# A nanobody on the sheet and helix of bS6

The surface in question is a β-sheet face with a helix beside it, on the small ribosomal subunit protein bS6 from Chloroflexota. Greasy, aromatic and charged side chains sit close together here, so a binder has to satisfy several kinds of chemistry at once. The sequence shown may be one domain of the protein.

Target, bS6: MREYEMTFIITPDLEQEQIDATIEEVQKLVVSQGGQVSKTDVWGRRRLAYPIRKKREGYYVVMQMQLPPEALKELDHSLKLNESILRYLIVRTDK

Starting nanobody: QVQLVESGGGSVQAGGSLRLSCAASGRTSSISAMAWFRQAPGKERENVAVIIFGFGKTYYAESVKGRFTISRDNAKNTVYLQMNSLKPEDTAVYYCAARAEEGIISFDSNDFDYWGQGTQVTVSS

A model of the two together, with the target as the first chain:
Amino acid sequence: MREYEMTFIITPDLEQEQIDATIEEVQKLVVSQGGQVSKTDVWGRRRLAYPIRKKREGYYVVMQMQLPPEALKELDHSLKLNESILRYLIVRTDK
Amino acid sequence: QVQLVESGGGSVQAGGSLRLSCAASGRTSSISAMAWFRQAPGKERENVAVIIFGFGKTYYAESVKGRFTISRDNAKNTVYLQMNSLKPEDTAVYYCAARAEEGIISFDSNDFDYWGQGTQVTVSS
């Protein structure tokens, strides 16, 4: 298990219930890969540094999580396929 | 397509301060993160600090927390490393690095696509 921090940006086009469902979906995805989510910080709507898919803002979520390193490739692949997620970054934090 | 130019290195006595600068030029709109690495003689290159573009999140090696600060000038695609309370063990060549992709960053040098040529920092006791 290694420690990671994930930041992801949800499209602003969703209603709050859909945003909450997306957050829960990501948490479940981490668990399904043998990981765990230790903290979820919802930052809310923020302006983007530059437009992504013509959106100028997004809904920011930060998760602290633990995953076996072999699970990262599948997590990365699943996040890329999620149309509700505009952008994400996963940073290893235990170095 | 991205060039990185470091400046601000030099010699300083222990307890002193230095500020490194890294200017990014070229196709900079795709940069998602920038970082400082350092390599002392006989040691592996190590990450010192990372700044994630978009929301200003920063990460530090444990050996420099509380002493070093990474920051960004949003208008210039320039990052800085403010180094305070310098110690002789901080002596190294410092490298600026940039990542042009989204996804996973694990603070390994292989996660960064572009590199500067490095600037020497020497801290004498």

On the target, strand residues T7, I9, W43, Y60, L89 and V91 offer mostly hydrophobic and aromatic surface, with Y88 among them. R87 and R92 add positive charge to the same sheet, and E5 adds a negative one. The neighbouring helix contributes L72, D76 and K80, and Y50 sits in a loop. The nanobody can approach with its three variable loops, CDR1, CDR2 and CDR3.

Structures and outcomes here are all computed, so every effect on binding is a prediction from a model, not a measurement. The starting nanobody has no reliably modelled placement on the target, so its contacts cannot be described.

## The CDR2 loop

The first candidate carries two CDR2 substitutions, G54->M and F55->V. Together they are predicted to be beneficial, and the candidate becomes the parent. M54 now lies against T7, I9, R87 and Y88 of the target, while V55 meets T7, W43 and Y60. A plausible reason is that two hydrophobic side chains suit this largely greasy patch. The pair was made together, so neither can be credited alone.

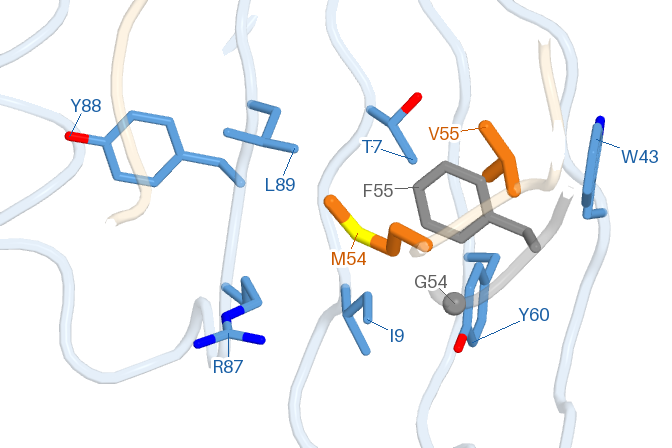
Close-up of G54->M and F55->V, with the old side chains gray, the new ones orange and target residues including T7, I9, W43 and Y88 blue. Each close-up shows one of several predicted models, with close polar atoms joined by dashes; the text follows the consensus of the predictions, so the two can differ.

## The CDR3 loop

The next candidate combines E101->N and G103->L in CDR3. It is predicted to be deleterious, and the parent stands. In the parent, E101 only grazes target L89, and N101 makes no lasting contact. G103 pairs backbone to backbone with I90; L103 keeps that pairing and lays its side chain on Y88. Nearby, E102 loses both its packing on Y88 and its side-chain hydrogen bond to the Y88 backbone. Perhaps the bulk added at 103 crowds its neighbour, though the two substitutions cannot be separated.

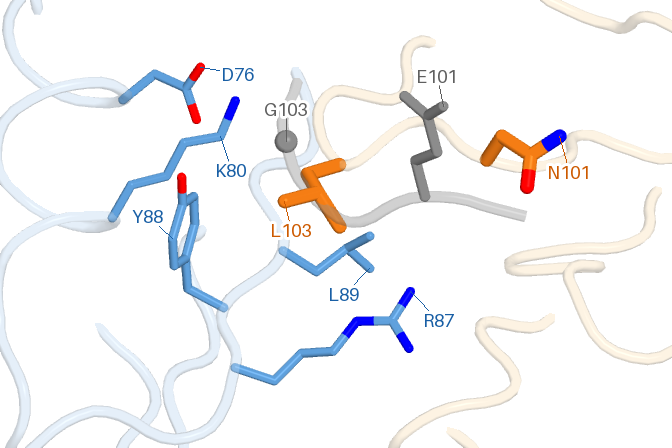
Close-up of E101->N and G103->L near target residues D76, K80, R87, Y88 and L89.

E102->F, tested alone, is also predicted to be deleterious, and it is not kept. E102 uses its side chain to hydrogen-bond the backbone of target Y88 and also rests on that residue. F102 moves to R87 instead. G103 gains a backbone pairing with Y88, but I105 loses its own with R92. Phenylalanine has no charged or hydrogen-bonding group to stand in for the glutamate, which may be part of the cost.

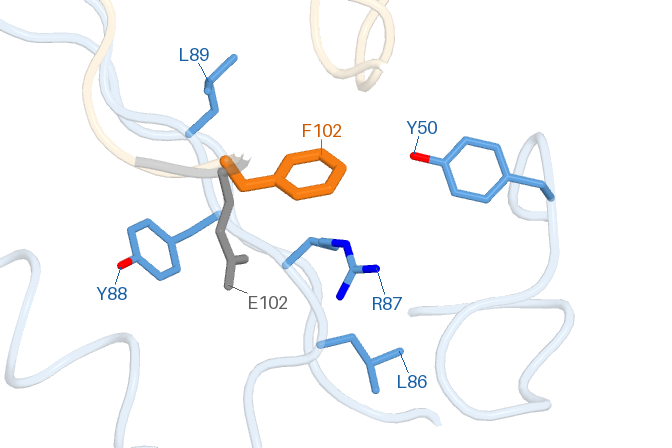
Close-up of E102->F near target residues Y50, L86, R87, Y88 and L89.

With G103->F, the candidate scores below the parent and is set aside. F103 covers Y88 of the target and preserves the backbone pairing with I90. Elsewhere, the S29 backbone gives up a hydrogen bond to Y50, V55 comes away from W43, and the E102 side chain loses its bond to the Y88 backbone. The large ring probably costs more in these surroundings than its new contact returns.

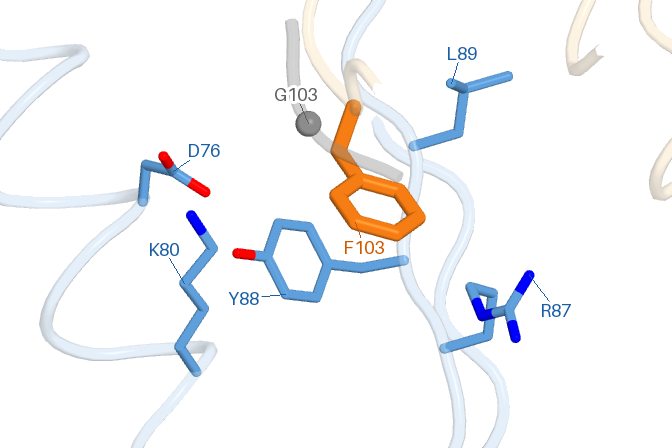
Close-up of G103->F near target residues D76, K80, R87, Y88 and L89.

S106->Q is predicted to be strongly beneficial, and Q106 joins M54 and V55 in the new parent. Both serine and glutamine lie against target R92. With glutamine in place, F107 also reaches R92 and G103 pairs through its backbone with Y88 as well as I90, although E102 drops its hydrogen bond to the Y88 backbone. A longer side chain that stays polar may simply suit the exposed, charged arginine better.

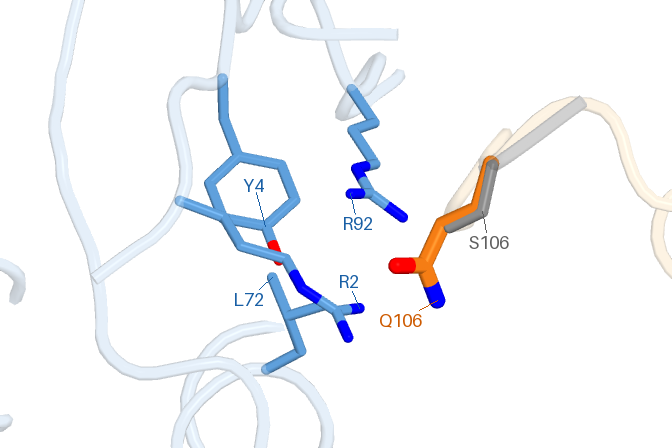
Close-up of S106->Q near target residues R2, Y4, L72 and R92.

## The CDR1 loop

S29->Y, in CDR1, is predicted to be neutral, so the parent is unchanged. S29 sits against Y50 in a target loop. Y29 makes only marginal contact with Y50 and R87, so the larger aromatic ring gains no firm hold, which fits the flat result.

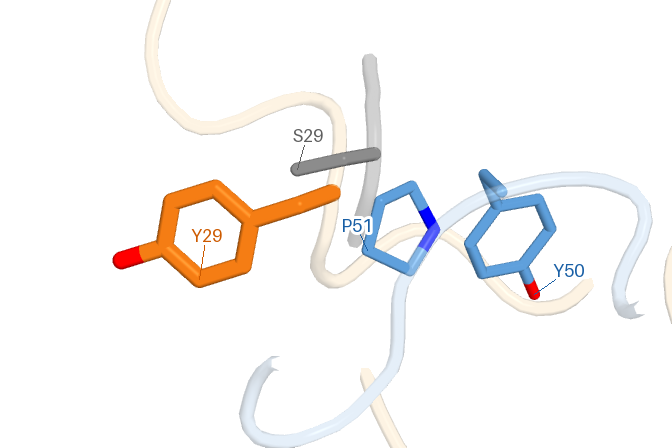
Close-up of S29->Y near target residues Y50 and P51.

## CDR1 and CDR3 together

S30->R in CDR1 is paired with G103->Y in CDR3, and the candidate scores far below the parent. S30 had a passing contact with target R87; R30 has none that lasts. Y103 spreads over K80 and Y88 and keeps the backbone pairing with I90, but loses the one with Y88. M54 and E102 also come off Y88, and F107 leaves R92. Arginine facing arginine is unfavorable and tyrosine is bulky, but this candidate cannot divide the blame.

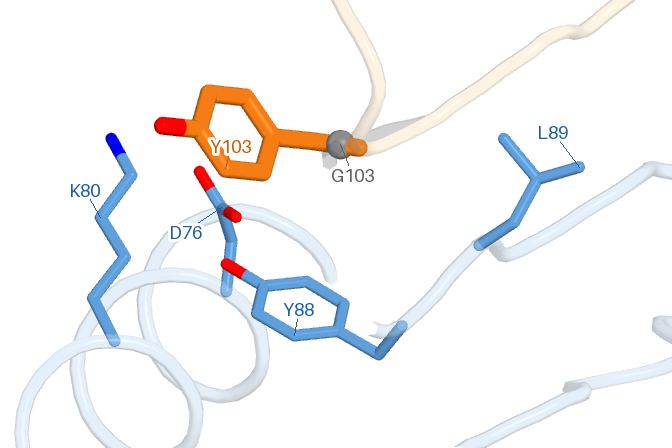
Close-up of G103->Y near target residues D76, K80, Y88 and L89.

S30->M with I105->Q is likewise predicted to be strongly deleterious and is dropped. M30 touches R87 as lightly as the serine did. Q105 retains every listed contact of I105: packing on L89 and backbone pairing with I90 and R92. E102 even gains contact with R87 and a side-chain hydrogen bond to the Y88 backbone. Against that, M54 leaves L89, Y59 loses its hydrogen bond to E5, and F107 leaves R92. A polar amide is a poor match for greasy L89, which may contribute.

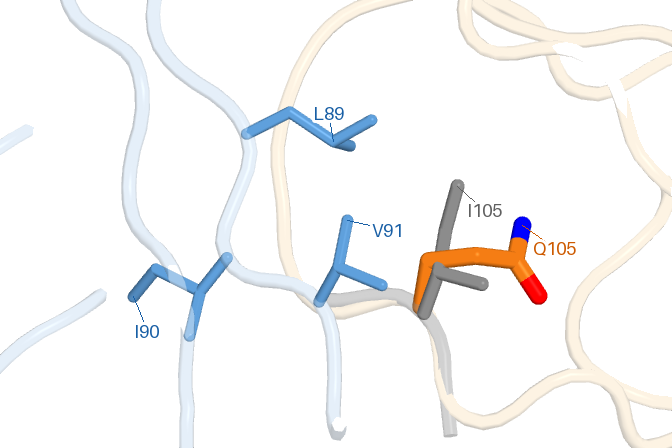
Close-up of I105->Q near target residues L89, I90 and V91.

## Position 103 of CDR3

G103->Y now appears without a partner, and it is again predicted to be strongly deleterious. The parent's glycine pairs with the backbones of Y88 and I90; for the tyrosine version, no dependable placement is modelled, so its contacts cannot be compared. The substitution is therefore enough by itself for a large predicted loss, whatever R30 added before. Its size is the likeliest objection.

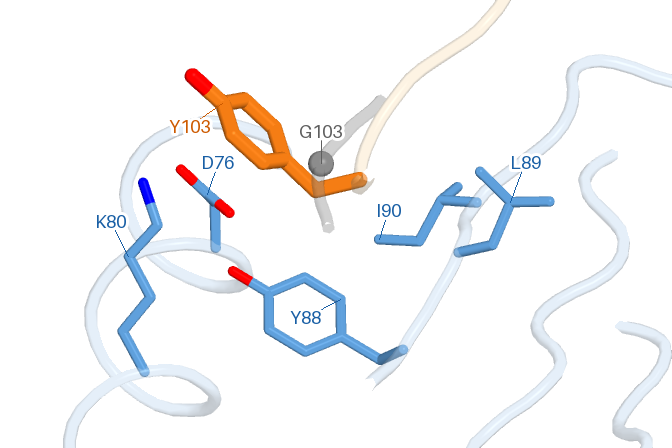
Close-up of G103->Y near target residues D76, K80, Y88, L89 and I90.

G103->E also scores far below the parent, which remains in place. E103 forms a salt bridge with target K80 and lies on Y88, but its negative charge is also close to that of D76. The backbone pairing with I90 survives while that with Y88 is lost. M54 and E102 withdraw from Y88, and F107 from R92. The repulsion from D76 probably offsets some of what the salt bridge offers.

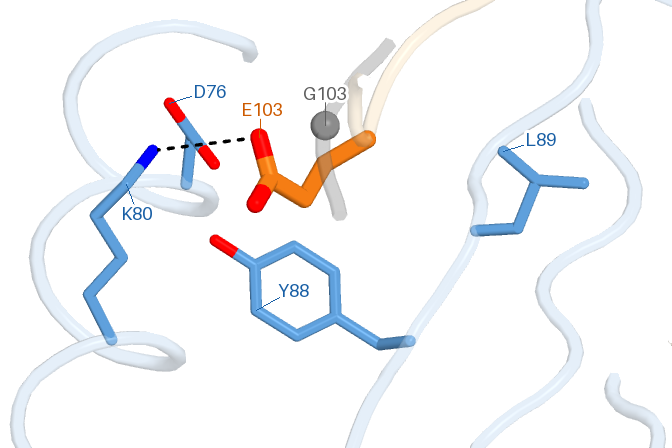
Close-up of G103->E near target residues D76, K80, Y88 and L89.

## Positions 29 and 105

S29->M and I105->M are introduced together and are predicted to be strongly deleterious, so neither is carried forward. M29 has only a faint contact with Y50, where S29 sat firmly. M105 touches L89 and V91 and retains the backbone pairings with I90 and R92. There are gains too: E102 reaches R87 and hydrogen-bonds the Y88 backbone through its side chain, and the Q106 backbone bonds to target K95. These contacts do not account for so large a drop.

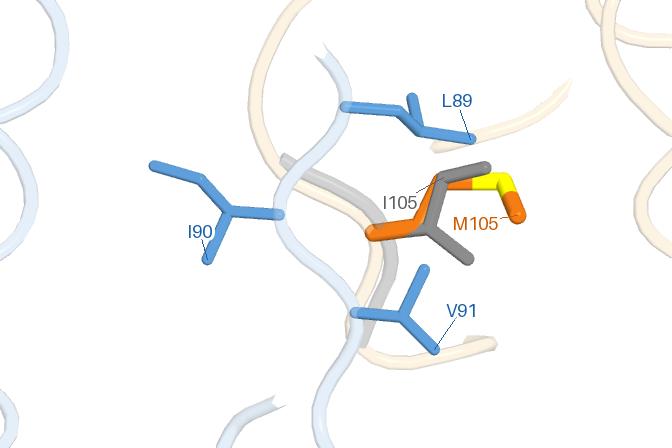
Close-up of I105->M near target residues L89, I90 and V91.

## The start of CDR1

T28->V is predicted to be beneficial, and V28 joins M54, V55 and Q106 in the parent. Neither threonine nor valine makes a lasting contact with the target. The one listed change is remote: E101 in CDR3 forms a salt bridge with target R87. Those opposite charges should help, but the contacts do not show how position 28 would bring this about.

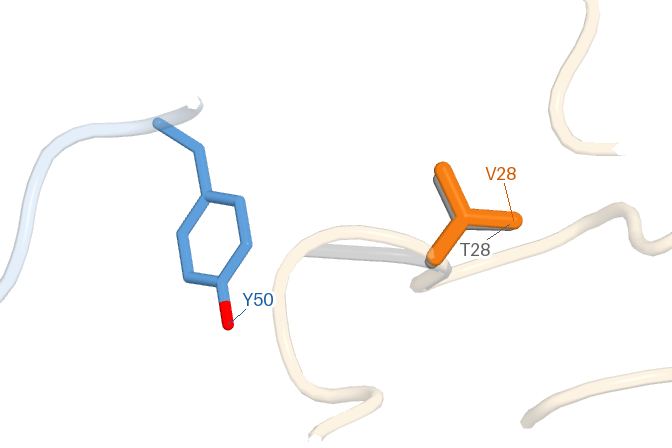
Close-up of T28->V near target residue Y50.

## The tip of CDR3 against helix and strand

I104->T is predicted to be deleterious, and the parent is retained. I104 bridges the target's helix and sheet, touching L72, D76 and I90. T104 stays against L72 and I90 and hydrogen-bonds D76, while Q106 gains a hydrogen bond to Y4. G103, however, loses its backbone pairing with Y88. Threonine is less hydrophobic than isoleucine, so it may be worth less beside L72 and I90 despite the new polar contacts.

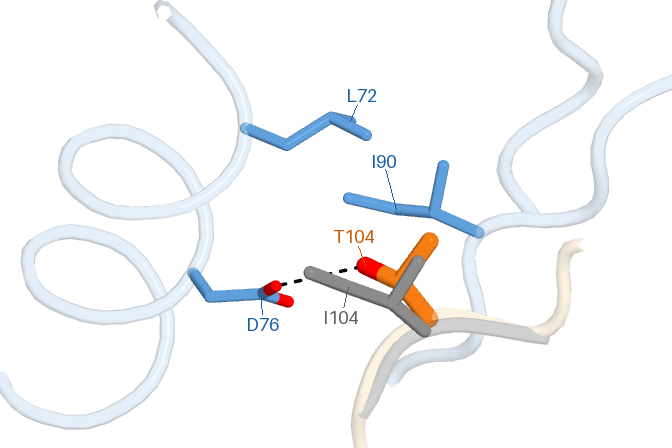
Close-up of I104->T near target residues L72, D76 and I90.

G103->R scores far below the parent. R103 forms a salt bridge with D76, hydrogen-bonds and packs against Y88, and keeps the backbone pairing with I90, but its positive charge is close to K80. The Y88 backbone pairing goes, S29 leaves Y50, S32 leaves L89 and I52 leaves V91. A long side chain here seems to disturb more than its own contacts repay.

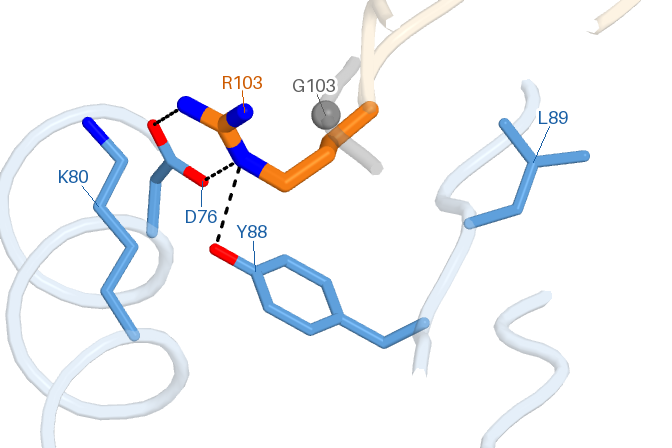
Close-up of G103->R near target residues D76, K80, Y88 and L89.

I105->M returns on its own, and the prediction is again strongly deleterious. M105 keeps L89 and both backbone pairings but gives up V91. E102 regains its side-chain bond to the Y88 backbone yet leaves K80; S32 leaves L89, and the E101 salt bridge with R87 breaks. Methionine alone thus suffices for a large predicted loss in this parent. Its flexible chain may fill the space less well than branched isoleucine.

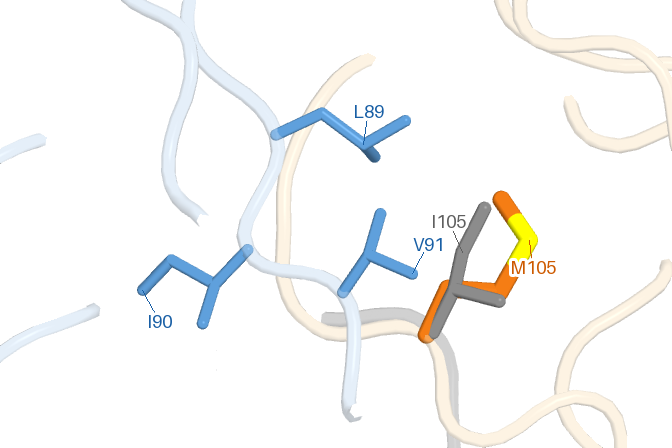
Close-up of I105->M near target residues L89, I90 and V91.

G103->V and I105->Y come as a pair, and they too are predicted to be strongly deleterious. V103 rests on Y88 but loses the backbone pairings with both Y88 and I90. Y105 keeps its backbone pairings with I90 and R92, while its side chain no longer meets L89 or V91. Q106 gains a hydrogen bond to R92, but S29, S32 and I52 lose their contacts with Y50, L89 and V91. Added bulk at both positions is a likely cause, with no way to apportion it.

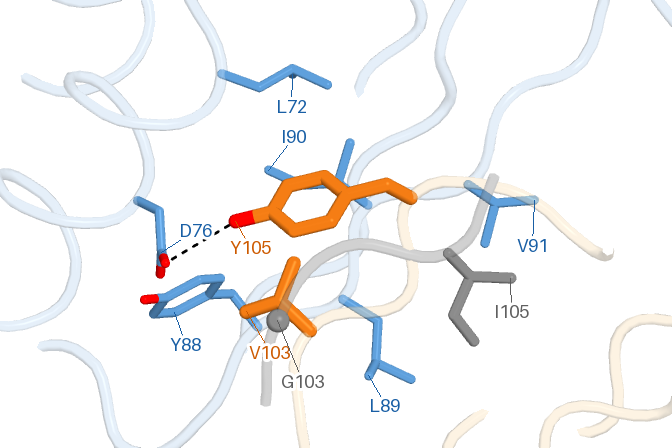
Close-up of G103->V and I105->Y near target residues L72, D76, Y88, L89, I90 and V91.

I104->L is predicted to be strongly deleterious, and isoleucine stays. L104 still touches L72 and I90 but not D76, and E102 loses K80. Leucine is just as greasy, so the difference probably lies in where its side chain branches.

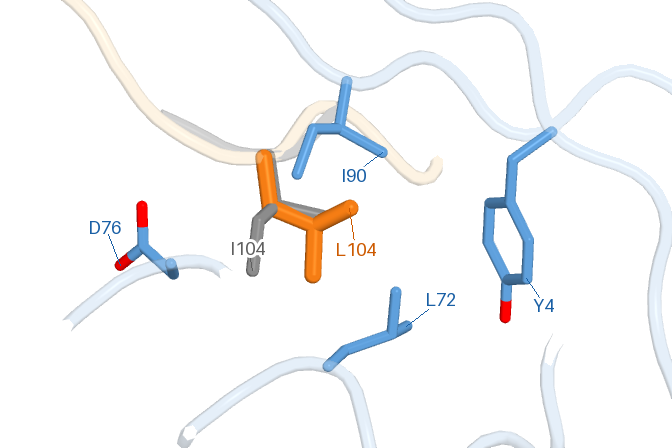
Close-up of I104->L near target residues Y4, L72, D76 and I90.

Q106->M scores far below the parent, which keeps its glutamine. M106 remains on R92 and adds L72, so the contact list alone would not predict a loss. Replacing a polar amide with a greasy chain beside a charged arginine may explain some of it.

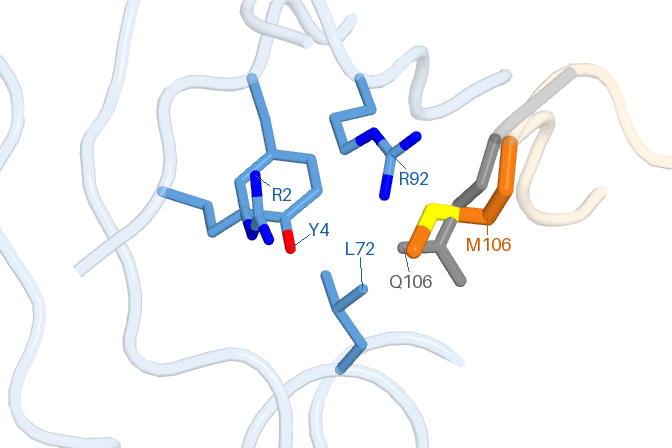
Close-up of Q106->M near target residues R2, Y4, L72 and R92.

## The assembled interface

The best design carries T28->V, G54->M, F55->V and S106->Q, and is predicted to be far better than the starting nanobody.

Final nanobody: QVQLVESGGGSVQAGGSLRLSCAASGRVSSISAMAWFRQAPGKERENVAVIIFMVGKTYYAESVKGRFTISRDNAKNTVYLQMNSLKPEDTAVYYCAARAEEGIIQFDSNDFDYWGQGTQVTVSS

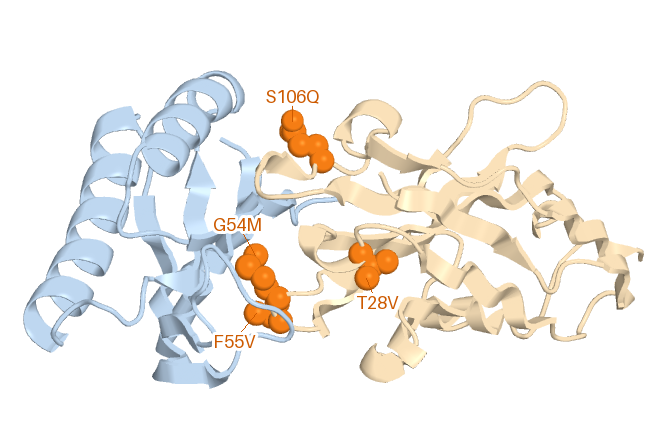
The whole final complex, with the target pale blue, the binder pale orange and the side chains that differ from the start shown as orange spheres.

## What this target wants from a binder

The predictions favor a CDR3 that runs along target residues Y88 to R92 with its backbone pairings intact. Position 103 should stay glycine: every larger side chain tried there scores lower, whether greasy, aromatic or charged, though leucine and valine were tested only alongside other changes. Positions 104 and 105 favor isoleucine, the first against L72, D76 and I90, the second against L89 and V91. Even close hydrophobic relatives lose ground, leucine at 104 and methionine at 105.

Position 106 favors a long polar side chain against R92, with glutamine ahead of both serine and methionine. Glutamate at 102 is preferred to phenylalanine, the only alternative tried. In CDR2, methionine at 54 and valine at 55 suit the greasy patch around T7, I9 and W43 as a pair; their separate worth is unknown. K57 pairs its charge with E5, and Y59 hydrogen-bonds the same residue. Neither was varied, so keeping them is a sensible default, not a tested rule.

CDR1 is less clear. Valine at 28 is favored without touching the target, position 29 tolerates tyrosine, and position 30 was never tested alone. Above all, the predictions warn against judging a substitution by the contacts it adds: several candidates gained a salt bridge or a hydrogen bond and still scored lower.